# Side-chain swaps in a minibinder against a SnoaL-like domain-containing protein

The surface covered by the binder comprised an exposed strand, the face of a neighbouring helix and a tryptophan-bearing loop of the target, a SnoaL-like domain-containing protein from Actinomycetes. All structures and changes in binding were computed, and none was checked by experiment.

Target sequence: MQTQTATYDIAQWDSPPPVGTPEHALWLVQWHFAYETPDQLGKLEQLYHDDIVWEVPTRRVIYRGKKDVLDNYARIFESLDDAKIKPLERYATQNRAFDDLELTFKLVNGKGFPNHPLPVGSRVAMRMVHNFHIQGGLIIRENGYEIWRPDLNR

Starting minibinder, 66 residues: MEENMTEKERYKQELVEKMRRMVFILSIEGEDPYEMSVEELIEFLEERADQFPVARELLEEVRKNL

In the binder's first helix, Phe24 lay against target Phe33, Ile85, Pro87 and Leu101, Ile25 against target Gln30, Phe33 and Ala34, and Arg21 hydrogen-bonded to the backbone of target Phe33 and Glu36. The following binder loop, residues 27 to 34, made backbone hydrogen bonds with target Pro87, Leu88 and Arg90, while binder residues 52 to 54 gathered around target Trp13. Each candidate carried swaps in the binder and was compared with the reference, the best design up to that point.

(1) With p.Ser27Gln and p.Val54Trp, predicted binding was greatly diminished. Binder Gln27 touched target Pro87 as serine had. Binder Trp54 kept valine's contact with target Trp13 but lost target Trp31, and binder Ile28 parted from target Leu26. The indole may have been too bulky for this site, although neither swap was tested alone.

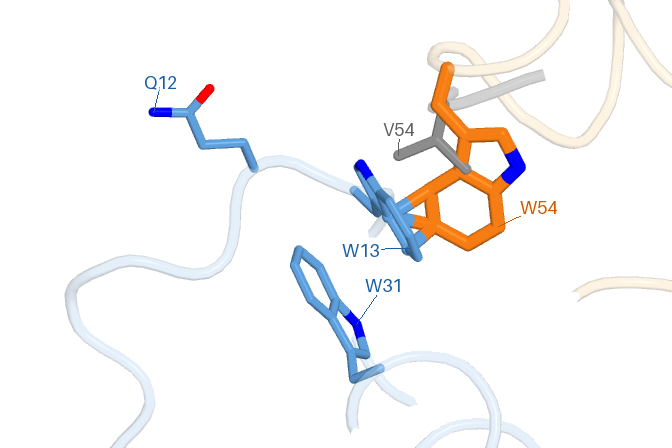
The p.Val54Trp swap, with the old side chain in gray, the new one in orange and target Gln12, Trp13 and Trp31 in blue. In every panel, a dashed line is a polar contact in that particular model; the text goes by what most predictions agree on, which may be fewer bonds.

(2) There was reason to expect that p.Arg21Pro and p.Phe24Gln made binding much weaker. No reliable pose emerged, so the new contacts were unknown. Proline tends to disrupt a helix and cannot supply arginine's hydrogen bonds, while polar glutamine seemed a poor match for the hydrophobic patch that binder Phe24 had covered.

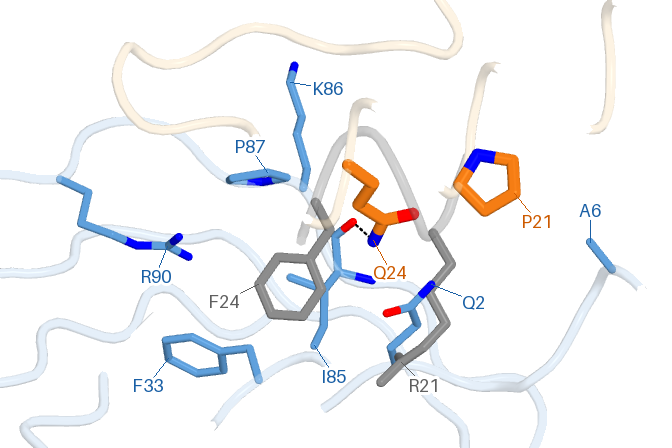
The p.Phe24Gln and p.Arg21Pro swaps, shown with target residues including Phe33, Ile85, Pro87 and Arg90.

(3) Applied to the reference, p.Leu26Asp and p.Tyr34Trp were predicted to disfavor binding strongly. Binder Leu26 had only grazed target Trp13, Gln30 and Arg90, and binder Tyr34 had rested on target Lys84. The candidate could not be placed with confidence; aspartate's low helix propensity and tryptophan's bulk were both possible causes.

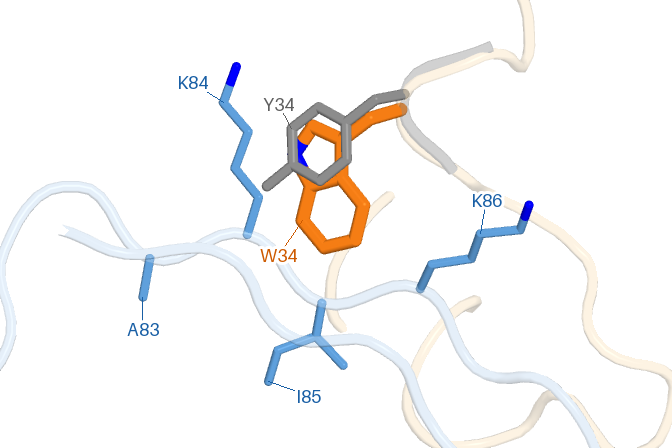
The p.Tyr34Trp swap, laid onto the earlier design's pose, with target Ala83, Lys84, Ile85 and Lys86.

(4) Computed affinity following p.Asp32Thr and p.Asp50Asn decreased sharply. Binder Asp32 had lain against target Lys86, which threonine scarcely reached, and binder residue 50 stayed at the margin of target Asp14. Removing a carboxylate beside the lysine plausibly cost a favorable electrostatic interaction, but its share of the loss was not isolated.

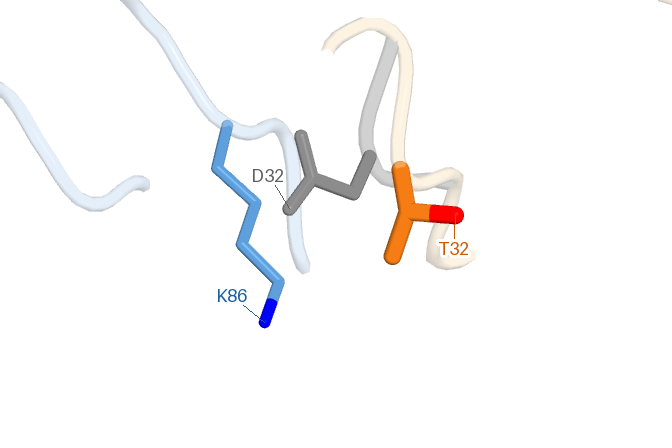
The p.Asp32Thr swap, shown with target Lys86.

(5) In the mutant carrying p.Arg21Tyr and p.Tyr34Phe, modelled binding was diminished. Binder Tyr21 kept the hydrogen bond to the backbone of target Phe33 but not that to Glu36, in keeping with a hydroxyl offering fewer donors than a guanidinium group. Binder Phe34 still met target Lys84, so any cost of losing its hydroxyl was not visible in the contacts.

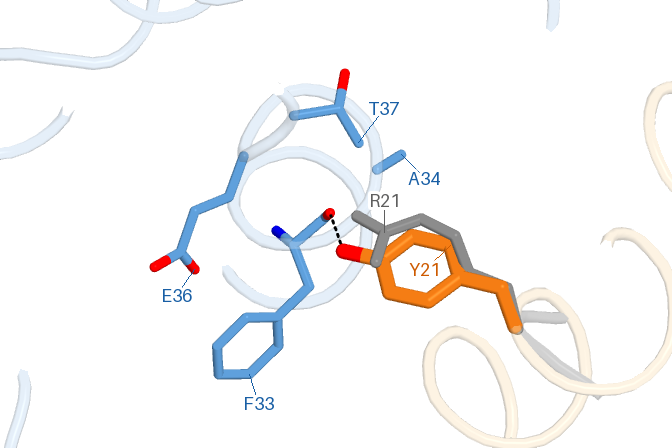
The p.Arg21Tyr swap, shown with target Phe33, Ala34, Glu36 and Thr37.

(6) The swaps p.Phe24Tyr and p.Ile25Tyr were expected to make binding far weaker. Binder residue 24 lost target Leu101, and binder residue 25 lost target Gln30. Binder Arg21 also gave up its hydrogen bonds, and Ile28 its contact with target Leu26. These wider losses suggested that the larger, more polar side chains kept the helix from seating closely.

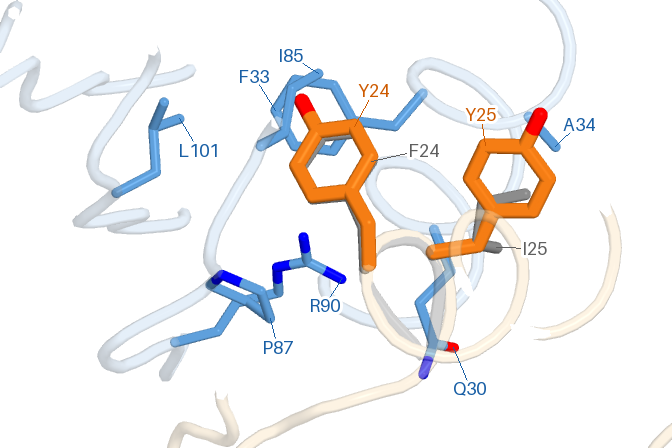
The p.Phe24Tyr and p.Ile25Tyr swaps, with target Gln30, Phe33, Ala34, Ile85, Pro87, Arg90 and Leu101.

(7) Introduced into the reference, p.Phe24Met and p.Ile25Tyr heavily disfavored predicted binding. No dependable complex was obtained. Methionine is hydrophobic but lacks the flat ring that had lain among target Phe33, Ile85 and Pro87, and tyrosine may again have been too large for the space beside target Gln30 and Ala34.

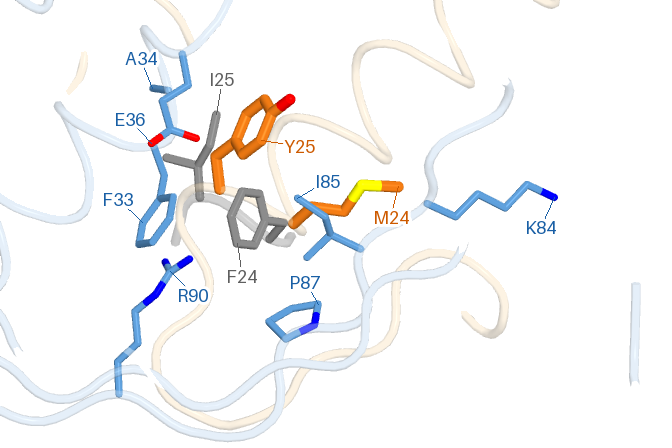
The p.Ile25Tyr and p.Phe24Met swaps, with target residues including Phe33, Ala34, Ile85 and Pro87.

(8) Predicted affinity after p.Glu29Ser and p.Tyr34Phe decreased. Binder residue 29 only brushed target Leu88 in either form, and Phe34 stayed on target Lys84, while binder Ile28 lost target Leu26. These small changes did not clearly explain the result. Both candidates containing Phe34 had fallen behind, which hinted at a role for the tyrosine hydroxyl without establishing one.

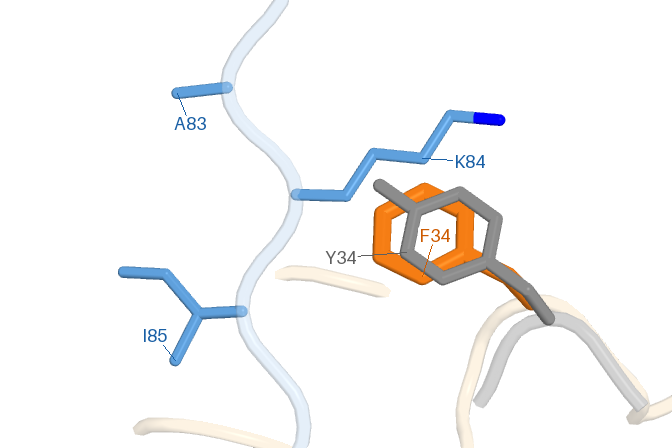
The p.Tyr34Phe swap, shown with target Ala83, Lys84 and Ile85.

(9) With p.Gly30Phe and p.Tyr34Thr, computed binding was severely diminished. Binder Gly30 had hydrogen-bonded to the backbone of target Leu88, and binder Tyr34 had covered target Lys84. The new pose was too uncertain to interpret, although short, branched threonine would probably replace little of a ring's contact along a lysine side chain.

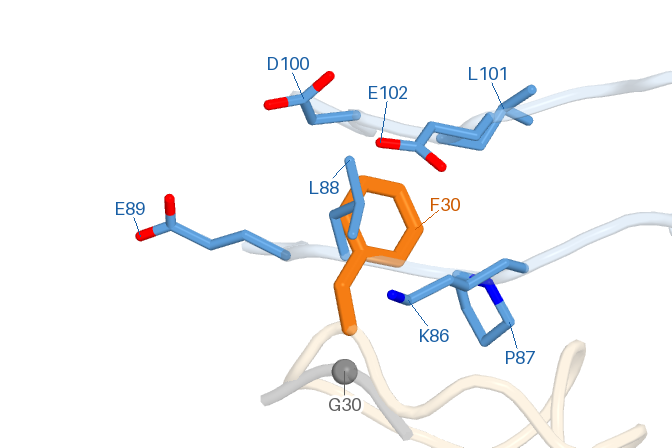
The p.Gly30Phe swap, laid onto the earlier design's pose, with target residues including Lys86, Pro87, Leu88 and Glu89.

(10) The expectation for p.Gly30Phe with p.Asp32Trp was much weaker binding. Again the binder found no trustworthy placement. Tryptophan removed the negative charge near target Lys86, as threonine had in candidate 4, but Phe30 was shared with candidate 9 and could also have contributed. The starting design remained the reference.

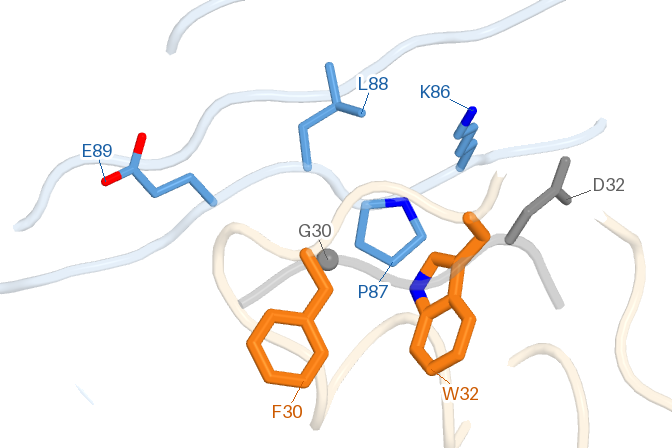
The p.Gly30Phe and p.Asp32Trp swaps, laid onto the earlier design's pose, with target Lys86, Pro87, Leu88 and Glu89.

(11) Applied to the reference, p.Ile28Thr and p.Glu31Asn favored predicted binding, and both were carried forward. Binder Thr28 and Asn31 preserved the backbone hydrogen bonds to target Arg90 and Pro87, respectively, although isoleucine's packing against target Leu26 and Arg90 was lost. The contacts therefore did not explain the gain. The smaller polar residues may have better suited the conformation of this loop.

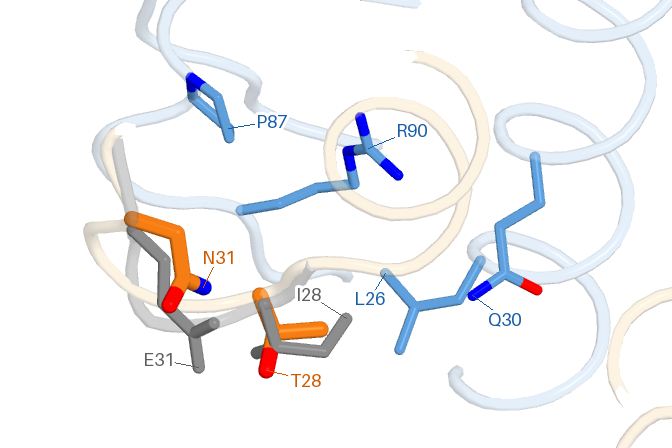
The p.Ile28Thr and p.Glu31Asn swaps, with target Leu26, Gln30, Pro87 and Arg90.

(12) Modelled affinity following p.Phe24Ile and p.Leu26Arg decreased steeply from the new reference. Binder Arg26 exchanged leucine's contact with target Trp13 for a salt bridge to target Asp14 and a hydrogen bond and packing with target Gln30. Binder Ile24, however, retained only Ile85 of the target's hydrophobic patch, and binder Pro33 lost target Pro87. The added polar contacts apparently could not offset the lost hydrophobic burial.

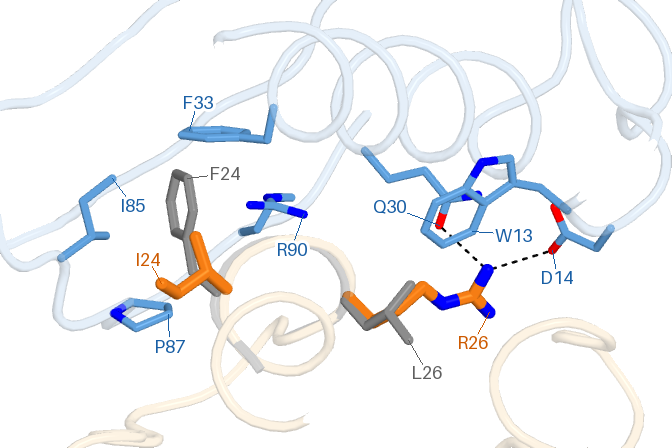
The p.Phe24Ile and p.Leu26Arg swaps, with target Trp13, Asp14, Gln30, Phe33, Ile85, Pro87 and Arg90.

(13) For the mutant with p.Leu26Phe and p.Pro33Lys, predicted binding was greatly diminished. In the reference, binder Leu26 met target Trp13 and binder Pro33 met target Pro87. The candidate gave no convincing pose. Lysine may have loosened a loop that proline had stiffened, or phenylalanine may have crowded the target tryptophan.

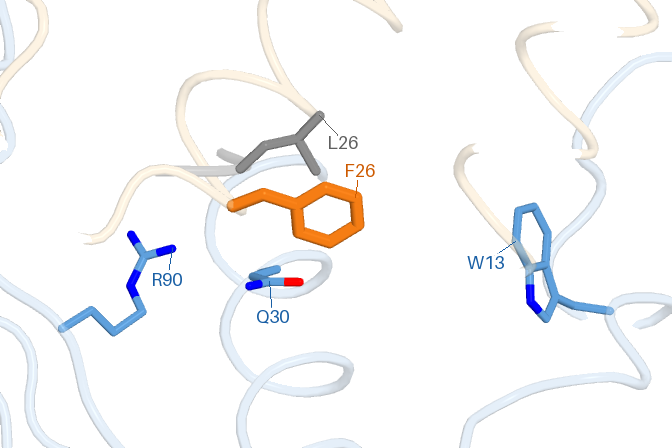
The p.Leu26Phe swap, shown with target Trp13, Gln30 and Arg90.

(14) There was reason to expect that p.Arg21Tyr and p.Gly30Trp made binding weaker. Binder Tyr21 lay against target Phe33, Thr37 and Ile85 and kept the hydrogen bond to Phe33, but lost that to target Glu36. Binder Trp30 held the backbone bond to target Leu88 and added packing there. The extra contact brought no benefit, and the cause of the decline remained unclear.

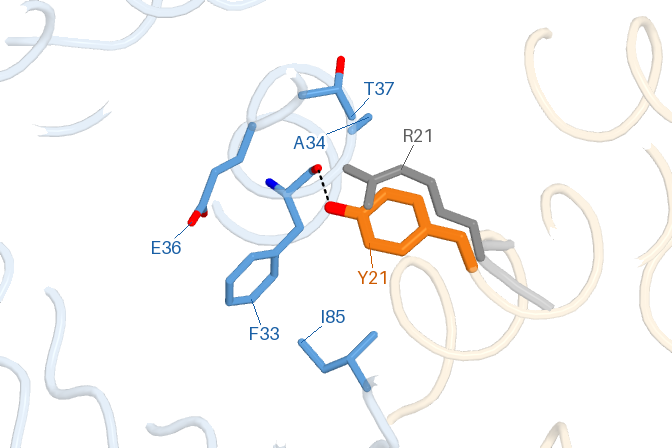
The p.Arg21Tyr swap, shown with target Phe33, Ala34, Glu36, Thr37 and Ile85.

(15) Made in the reference, p.Tyr11Leu and p.Arg21Tyr were predicted to be roughly binding-neutral and were not retained. Binder residue 11 had no steady contact with the target in either form. Binder Tyr21 traded the hydrogen bond to target Glu36 for packing against target Phe33 and Ile85. That trade may have been about even, which would point to the accompanying swaps in candidates 5 and 14.

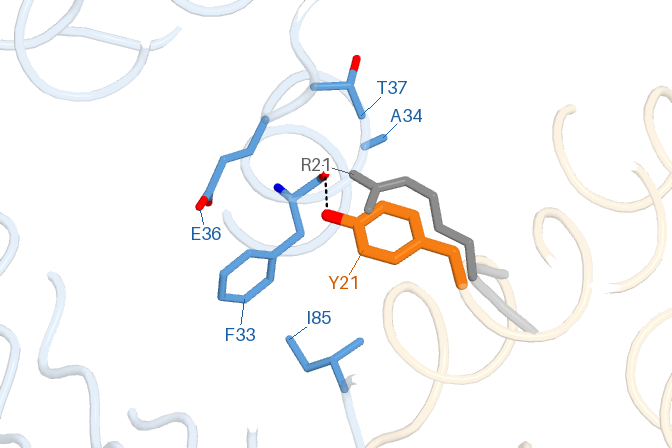
Target Phe33, Ala34, Glu36, Thr37 and Ile85 around the p.Arg21Tyr swap.

(16) Computed affinity following p.Gly30Arg and p.Val54Pro increased, and both swaps were kept. Binder Arg30 maintained the backbone bond to target Leu88 and also lay against that residue, despite the like charge of nearby target Lys86. Binder Pro54 met target Trp31, whereas valine had met target Gln12 and Trp13, and binder Phe52 moved from target Trp13 to Trp31 and Ala34. This repacking onto the target helix may have helped, since Leu88 contact had not sufficed in candidate 14, but the swaps were not separated.

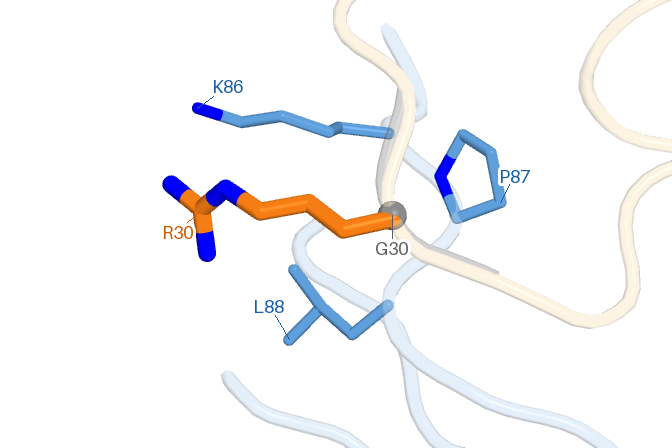
The p.Gly30Arg swap, shown with target Lys86, Pro87 and Leu88.

Candidate 16 was the best design overall. It combined p.Ile28Thr, p.Gly30Arg, p.Glu31Asn and p.Val54Pro, had a confidently modelled interface, and was predicted to bind far better than the starting design.

Final sequence: MEENMTEKERYKQELVEKMRRMVFILSTERNDPYEMSVEELIEFLEERADQFPPARELLEEVRKNL

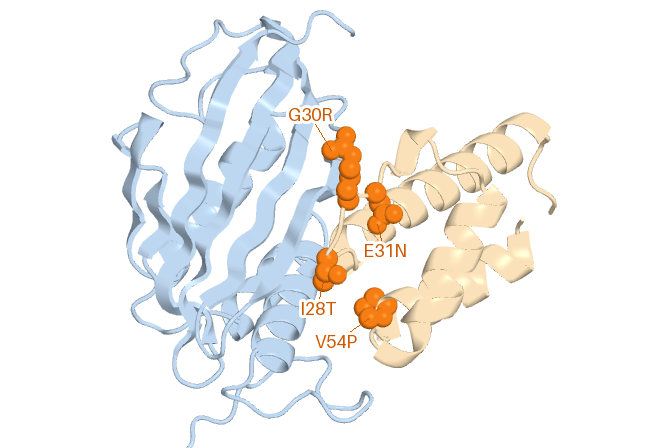
The final complex, with the target in pale blue, the binder in pale orange and the side chains that differ from the start as orange spheres.

The predictions favored a closely fitted hydrophobic core, with binder Phe24 on target Phe33, Ile85, Pro87 and Leu101, and binder Ile25 against the target helix. Every candidate that altered either residue fared far worse, although each carried a pair of swaps. Binder position 21 suited a hydrogen-bond donor to the target backbone: arginine was retained, and tyrosine appeared tolerable in one pairing.

Along the target strand, the models favored intact backbone hydrogen bonds from binder Thr28, Arg30 and Asn31. They also favored acidic Asp32, which formed a salt bridge with target Lys86 in the final complex, rigid Pro33 on target Pro87, and aromatic Tyr34 on target Lys84. At the tryptophan site, the preferred arrangement put binder Phe52 and compact Pro54 on target Trp31, with binder Pro53 on target Trp13. The predictions argued against reshaping the core, adding aromatic bulk at binder positions 25, 26, 30 or 54, removing the charge at position 32, and trading hydrophobic burial for peripheral polar contacts.